Scientist: The target is an anti-anti-sigma factor from an unclassified Streptomyces.

Target sequence: MTDAPPARILRLSSTLIGPDALKITVRGELDVDSAPEFQDAVAEQLTAHAGLRSLHVDCGGLALCDSMGLSALLMVHRRTSTLGVRLHLEERPPALDRLLTVTGTLEHLTAPPVPPRLPLH

Starting nanobody, numbered sequentially: QVQLVETGGGLVQAGGSLRLSCATSGFTISSRGMGWYRQAPGKERELVASIDIDGSTDYADSVKGRFTISRDNAKNTISLEMNSLKPDDTAVYYCNIVYGKHMGEENWGQGTQVTVSS

Computed backbone of the complex, before any changes:
Amino acid sequence: MTDAPPARILRLSSTLIGPDALKITVRGELDVDSAPEFQDAVAEQLTAHAGLRSLHVDCGGLALCDSMGLSALLMVHRRTSTLGVRLHLEERPPALDRLLTVTGTLEHLTAPPVPPRLPLH
Amino acid sequence: QVQLVETGGGLVQAGGSLRLSCATSGFTISSRGMGWYRQAPGKERELVASIDIDGSTDYADSVKGRFTISRDNAKNTISLEMNSLKPDDTAVYYCNIVYGKHMGEENWGQGTQVTVSS
Repeated sequence: MTDAPPARILRLSSTLIGPDALKITVRGELDVDSAPEFQDAVAEQLTAHAGLRSLHVDCGGLALCDSMGLSALLMVHRRTSTLGVRLHLEERPPALDRLLTVTGTLEHLTAPPVPPRLPLH
Repeated sequence: QVQLVETGGGLVQAGGSLRLSCATSGFTISSRGMGWYRQAPGKERELVASIDIDGSTDYADSVKGRFTISRDNAKNTISLEMNSLKPDDTAVYYCNIVYGKHMGEENWGQGTQVTVSS
């Protein structure tokens, strides 16, 4: 029996959800050890699927996202923005929402395709 | 809706041949790398052949020289010609987009059963 819980290994999977929309599902922990793998995998997908209009990252299985994980999400956002691909972070666990809110990055990292927000409240 | 439909499987004697076909819809294959995977009972699904957008191919060592993958972008189909079949080739065969070494795949067709008897 170990004194620590078993490691939550990063696991990524993908599927096209439309002719120019790709979903990447993220499970496990996104931290200093796994962030490079996540960034490389997303970059490979963006290269392999030229002409995407949107990238949907399903965060529902994300067990941990620390500051290095946030940095990885910001890097992915930069890549998608450069390519004109809209990034959607979906199924965000409450801990991820809190991290994004506290750091002021939630609106920056994308929003779902909804009508423009007109009221300030 | 993205769909993948595999056909052409069956029962064949060792040394025989089969040609599998994969009809895709909901996307165009011309801008994607495509591949054939197989899964024997109790084993993990494995990539056995792939073909990239420029037509370059790659094969698992266990099938090199016996299997040939091809694509028909106009028909939105990929095919796998399997020759010199062995009992170890017995599996359900699936086609899909090849998402790369860091990615699993979530959307699978029903596959087509290939059974090679001695």

Colleague: The structures are modeled, so every binding effect is a prediction rather than a measurement.

Scientist: The first variant carries S31N and M103L. Binder Ser31 grazes target Ala48, while Met103 rests against target Leu12, Ser13, Ser14, Ile24, Ala41 and Gln45. What happens?

Colleague: Predicted binding is much weaker, with no reliable placement of the nanobody to show why. The starting design remains the parent.

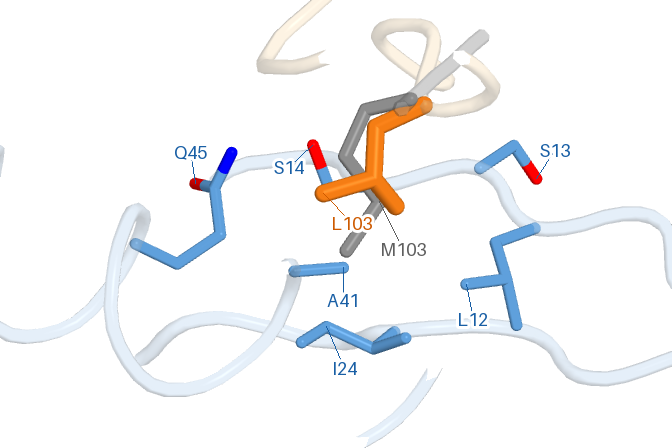
M103L beside target Leu12, Ile24, Ala41 and Gln45, with the old side chain gray, the new one orange and target residues blue. Each close-up shows one of several predicted models, with close polar atoms joined by dashes; only those that persist from model to model count as bonds in the text.

Scientist: Suppose S31N and M103L come with R32Y and G104V. Binder Arg32 hydrogen-bonds to target His49 and the Pro19 backbone, and Gly104 pairs backbones with target Leu12 and Ser14.

Colleague: Together they are predicted to strengthen binding, and all four carry forward. Tyr32 lies against target Leu16, Pro19, His49 and Leu52 and hydrogen-bonds to the backbone around Pro19. Binder Asn31 and Gly33 gain backbone pairing with target Gly51 and Ala48, respectively. Leu103 occupies much the same patch as methionine, and Val104 keeps the backbone bonds. Tyr32, Val104 or both apparently make the difference, perhaps through broader packing and a stiffer CDR3.

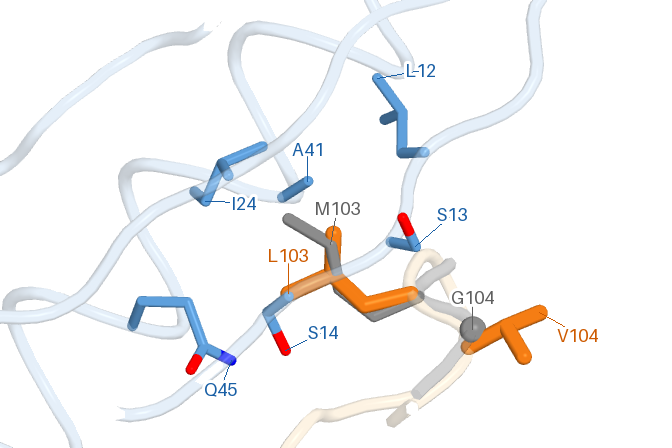
M103L and G104V near target Leu12, Ser14, Ile24 and Ala41.

Scientist: What about V98A? Binder Val98 hydrogen-bonds to target His49 through its backbone.

Colleague: It is predicted to weaken binding greatly, leaving no credible complex. Alanine offers the same backbone groups, so valine's particular size and shape may matter for supporting CDR3.

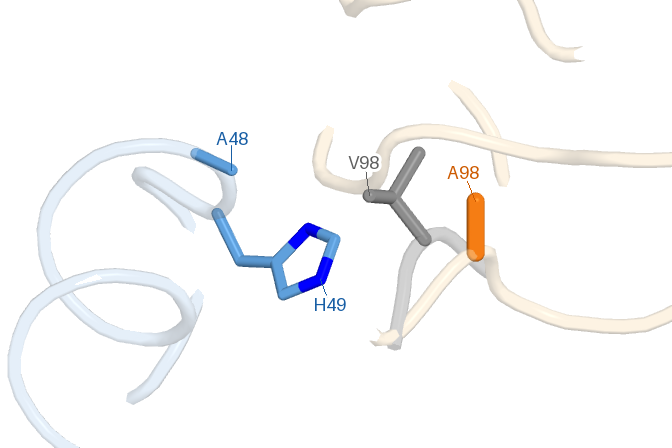
V98A beside target Ala48 and His49.

Scientist: Binder His102 sits against target Glu37, Asp40 and Ala41. How does H102K fare?

Colleague: Predicted binding is far weaker, and the binding orientation becomes uncertain. Lysine looks suited to an acidic helix, but the compact ring may fit in a way that a flexible positive chain cannot.

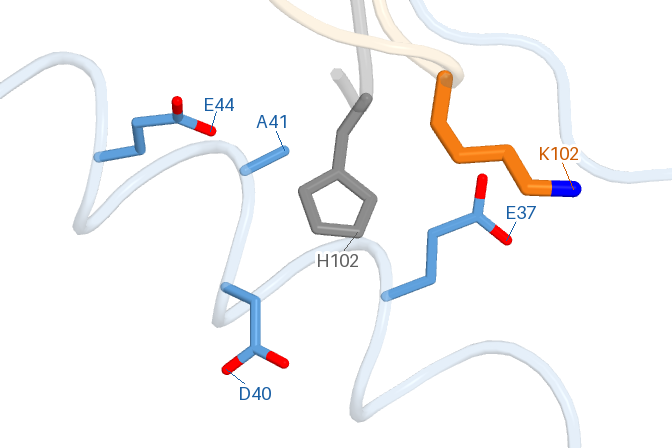
H102K with target Glu37, Asp40, Ala41 and Glu44.

Scientist: Take Y32T, V98T, G100L and L103P. Binder Tyr32 and Val98 both contact target His49, Gly100 skims target Glu44 and Gln45, and Leu103 covers the patch around target Ile24.

Colleague: This set is predicted to weaken binding sharply, and no dependable pose emerges. Threonine at 32 removes a broad ring, and proline could distort CDR3 beside its backbone pairing, but the effects cannot be separated.

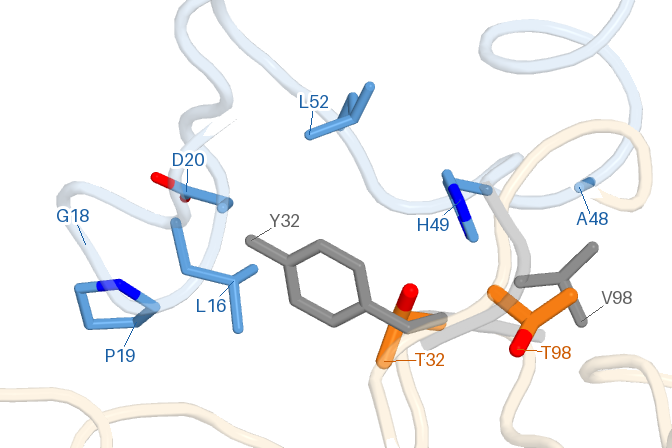
Y32T and V98T laid onto the parent's pose, near target Leu16, Pro19, His49 and Leu52.

Scientist: And F27Y, G33L, V98T and V104S? Binder Phe27 touches target Leu16 and Pro19. The other three bond through their backbones: Gly33 to target Ala48 and His49, Val98 to His49, and Val104 to Leu12 and Ser14.

Colleague: Predicted binding is much weaker, without a trustworthy complex. Leucine might crowd the close approach at 33, while the other mutations put hydroxyls on nonpolar positions. None can be singled out.

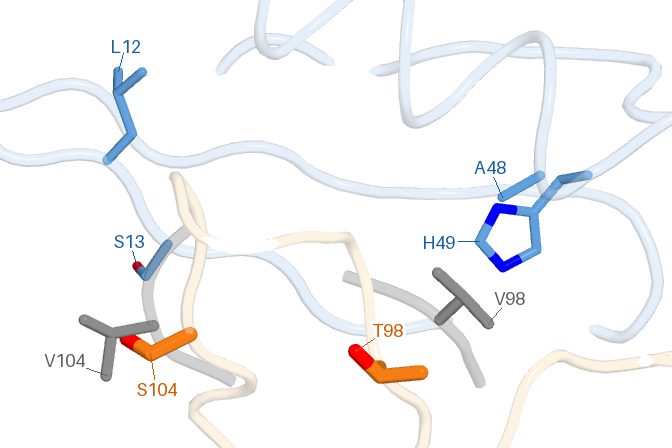
V104S and V98T with target Leu12, Ser13, Ala48 and His49.

Scientist: Next come G26T, F27M, Y32N and V98D. Binder Gly26 brushes target Gly18 and Pro19, both aromatic rings touch target Leu16 and Pro19, and Val98 bonds to target His49.

Colleague: They are predicted to weaken binding severely, and the new contacts are unresolved. Losing both rings may strip packing from CDR1, and aspartate may be a poor substitute for a supporting valine.

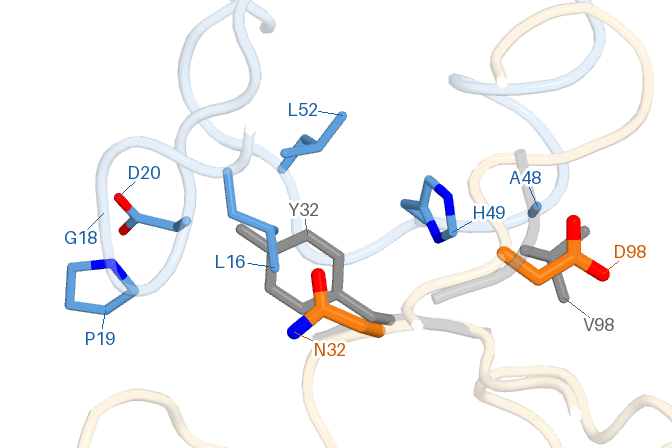
Y32N and V98D laid onto the parent's pose, near target Leu16, Pro19 and His49.

Scientist: What do G33A and K101R do? Binder Gly33 makes backbone bonds to target Ala48 and His49, while Lys101 hardly reaches target Glu44.

Colleague: Predicted binding is much stronger, and this becomes the parent. Ala33 keeps those bonds and adds packing against target Ala48. Binder Asn31 and Tyr32 gain bonds to the backbone of target Ala50 and Gly51, while giving up others around Pro19. Arg101 remains peripheral. A methyl group fitting against the helix end is a plausible explanation, though neither mutation appears alone.

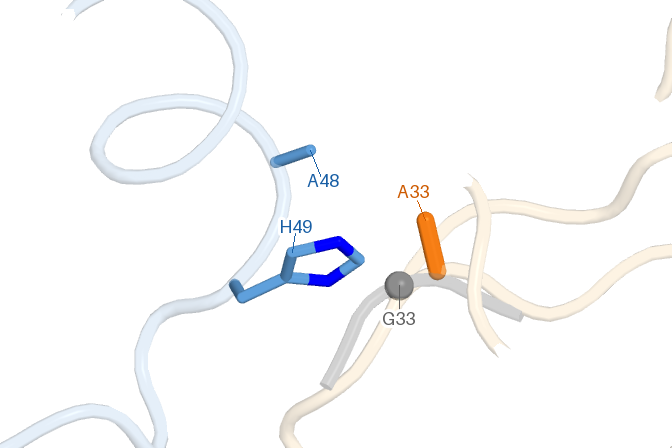
G33A beside target Ala48 and His49.

Scientist: Binder Glu105 makes only glancing contact with target Ser14. What about E105G?

Colleague: That mutation is predicted to strengthen binding and joins the parent. Glycine's contact is just as marginal, and binder Tyr99 loses a bond to the target Leu16 backbone, so the contacts don't explain the gain.

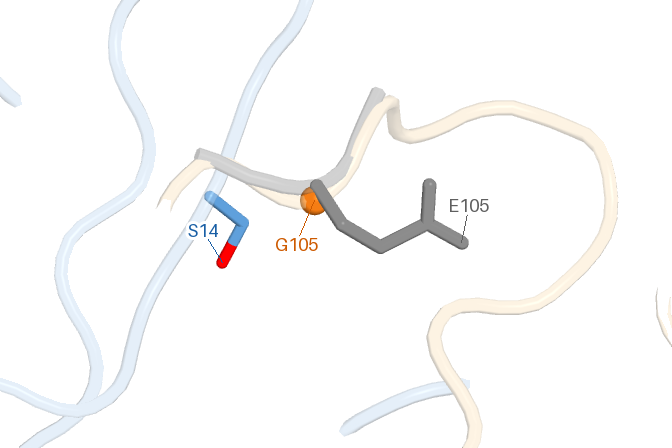
E105G beside target Ser14.

Scientist: Consider A33G, V98I, G100Y and G105D. Binder Ala33 nestles against target Ala48, Val98's backbone bonds to target Gln45 and His49, and both glycines scarcely meet the target.

Colleague: Here predicted binding is far weaker. Tyr100 gains packing against target Glu44 and Ala48, but position 33 loses its packing and Ile98 lacks the Gln45 bond. Binder His102 also loses contact with target Glu37 and Asp40. The added ring may come at the expense of the fit along that helix.

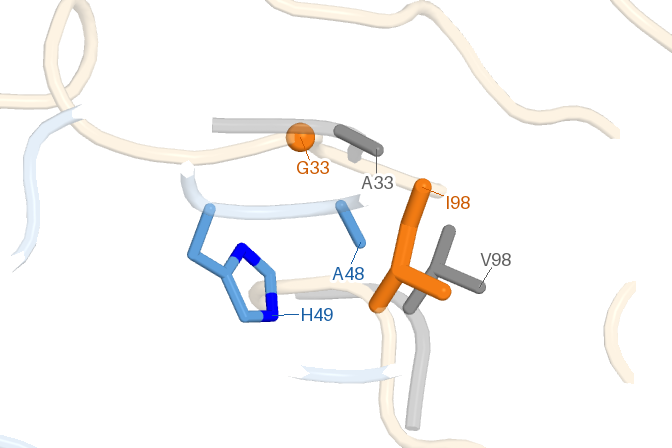
A33G and V98I with target Ala48 and His49.

Scientist: How about Y32R, V98A, H102G and G105F? Binder Tyr32 now touches target Leu16, His49, Gly51 and Leu52. Val98 and His102 contact the target helix, and Gly105 lies near target Ser14.

Colleague: The combination is predicted to weaken binding greatly, with no settled pose. V98A was already damaging alone in an earlier parent, and removing the rings at 32 and 102 may compound that.

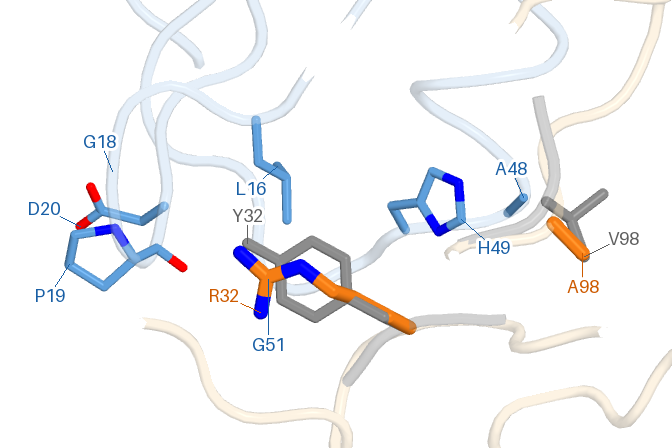
Y32R and V98A laid onto the parent's pose, near target Leu16, Pro19, His49 and Gly51.

Scientist: What follows from N31S and A33P? Binder Asn31 pairs backbones with target Ala50 and Gly51, as Ala33 does with target Ala48.

Colleague: Predicted binding is much weaker. Ser31 merely grazes target His49, Pro33 has no consistent contact, and binder Tyr32 loses its hold on target Gly51. Proline lacks a backbone amide hydrogen, which could undo this pairing, although serine may contribute too.

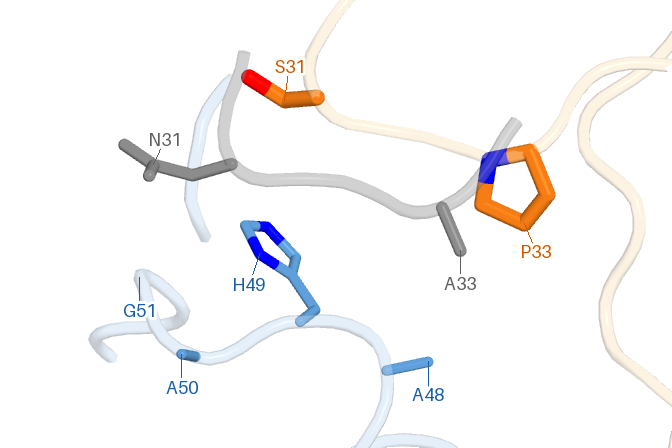
N31S and A33P with target Ala48, His49, Ala50 and Gly51.

Scientist: And E106H? Binder Glu106 hydrogen-bonds to target Ser13 and Thr25, lies along Ser13 to Thr15, and pairs backbones with Ser14.

Colleague: It is predicted to weaken binding substantially. His106 keeps the bonds to target Ser13 and Ser14 but loses the Thr25 bond and some packing. A carboxylate probably bridges the hydroxyls on these two strands better than an imidazole does.

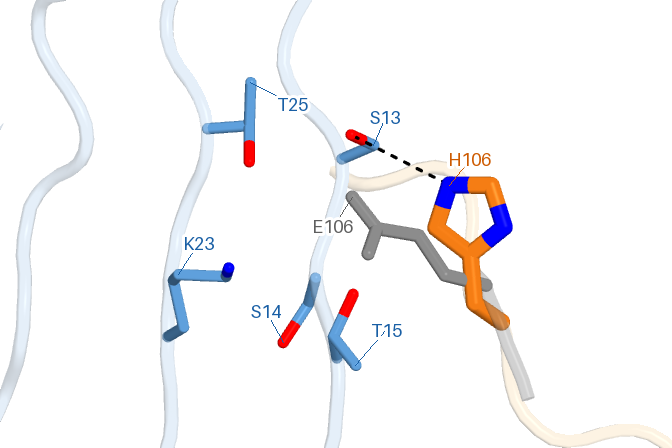
E106H with target Ser13, Ser14, Thr15, Lys23 and Thr25.

Scientist: What of V98H, G100R, H102W and G105Y? Binder Val98 bonds to target Gln45 and His49, His102 leans on target Glu37, Asp40 and Ala41, and the two glycines make only faint contact.

Colleague: Predicted binding is far weaker, and the nanobody cannot be placed with confidence. All four side chains grow, so crowding or a reshaped CDR3 is plausible, but no single mutation can be blamed.

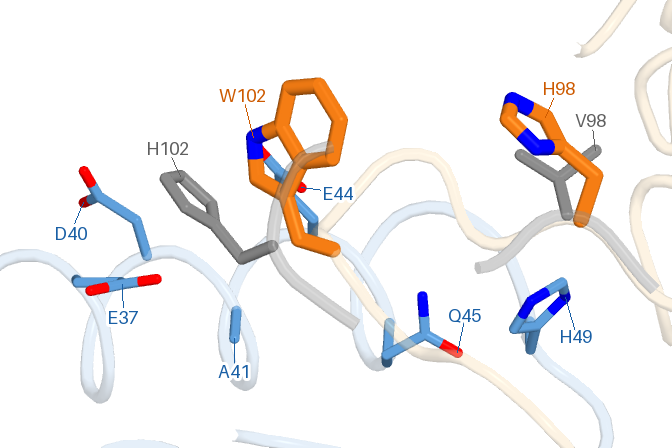
H102W and V98H laid onto the parent's pose, near target Glu37, Asp40, Ala41, Gln45 and His49.

Scientist: Besides packing, binder Tyr32 hydrogen-bonds to the backbone of target Pro19 and Gly51. What does Y32F do?

Colleague: Predicted binding is essentially unchanged, and the parent keeps tyrosine. Phe32 loses those bonds but still contacts target Leu16, His49, Gly51 and Leu52, suggesting that the ring matters more than the hydroxyl.

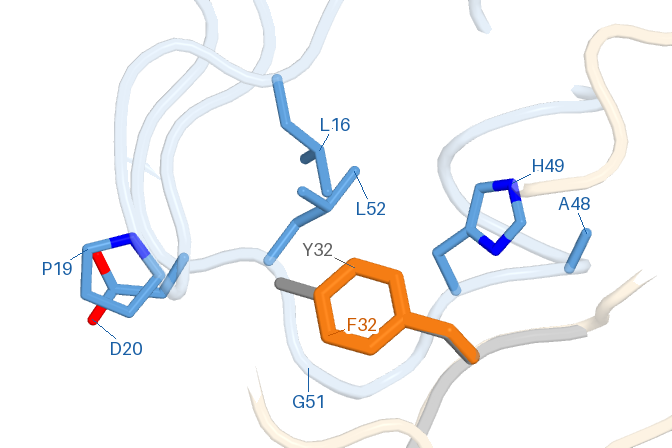
Y32F with target Leu16, Pro19, His49, Gly51 and Leu52.

Scientist: Binder Val104 pairs backbones with target Leu12 and Ser14 and rests on Ser13. How does V104G fare?

Colleague: It is predicted to weaken binding greatly. Gly104 keeps the pairing but not the packing. Binder His102 and Leu103 lose contact with target Asp40 and Ser14, respectively, and Glu106 loses its bond to target Thr25. Valine favors an extended backbone, so it probably holds these neighbors in position.

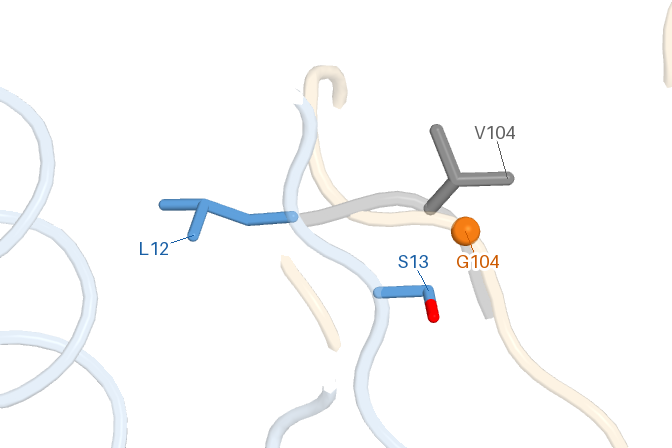
V104G beside target Leu12 and Ser13.

Scientist: Which design comes out best overall?

Colleague: The one carrying S31N, R32Y, G33A, K101R, M103L, G104V and E105G. Its predicted binding is much stronger than the starting design's, and its interface is modeled with confidence.

Final nanobody: QVQLVETGGGLVQAGGSLRLSCATSGFTISNYAMGWYRQAPGKERELVASIDIDGSTDYADSVKGRFTISRDNAKNTISLEMNSLKPDDTAVYYCNIVYGRHLVGENWGQGTQVTVSS

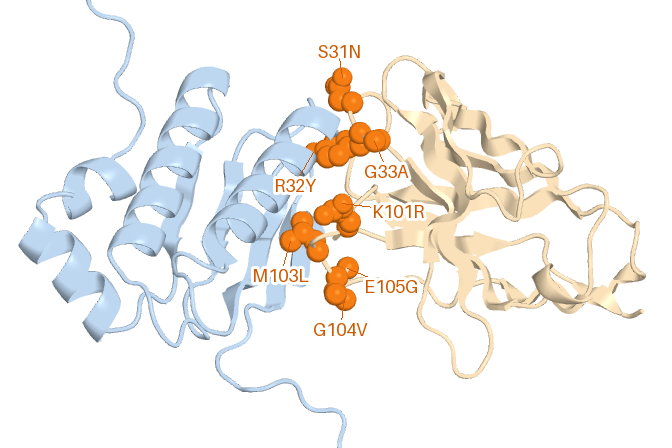
The whole final complex, with the target pale blue, the binder pale orange and side chains that differ from the start as orange spheres.

Scientist: So what does this target want from a binder?

Colleague: The predictions favor backbone pairing at two sites, each supported by close packing. In CDR1, Asn31 and a small Ala33 pair with the target's Ala48 to Gly51 stretch, while an aromatic ring at 32, tyrosine or phenylalanine, covers target Leu16, His49 and Leu52. Binder Val2, Phe27 and Ile97 add nonpolar contact around Leu16.

In CDR3, they favor valine at 104 along the target's Leu12 to Ser14 strand, a nonpolar side chain such as leucine at 103, histidine at 102 against the helix, and glutamate at 106 reaching target Ser13 and Thr25. Valine at 98 and glycine at 105 are also preferred, for less evident reasons.

They disfavor alanine at 98, lysine at 102, glycine at 104 and histidine at 106. Losing the ring at 32, placing proline at 33 or 103, and adding bulk at 33, 100 or 105 also look unfavorable, though that evidence comes only from combined mutations.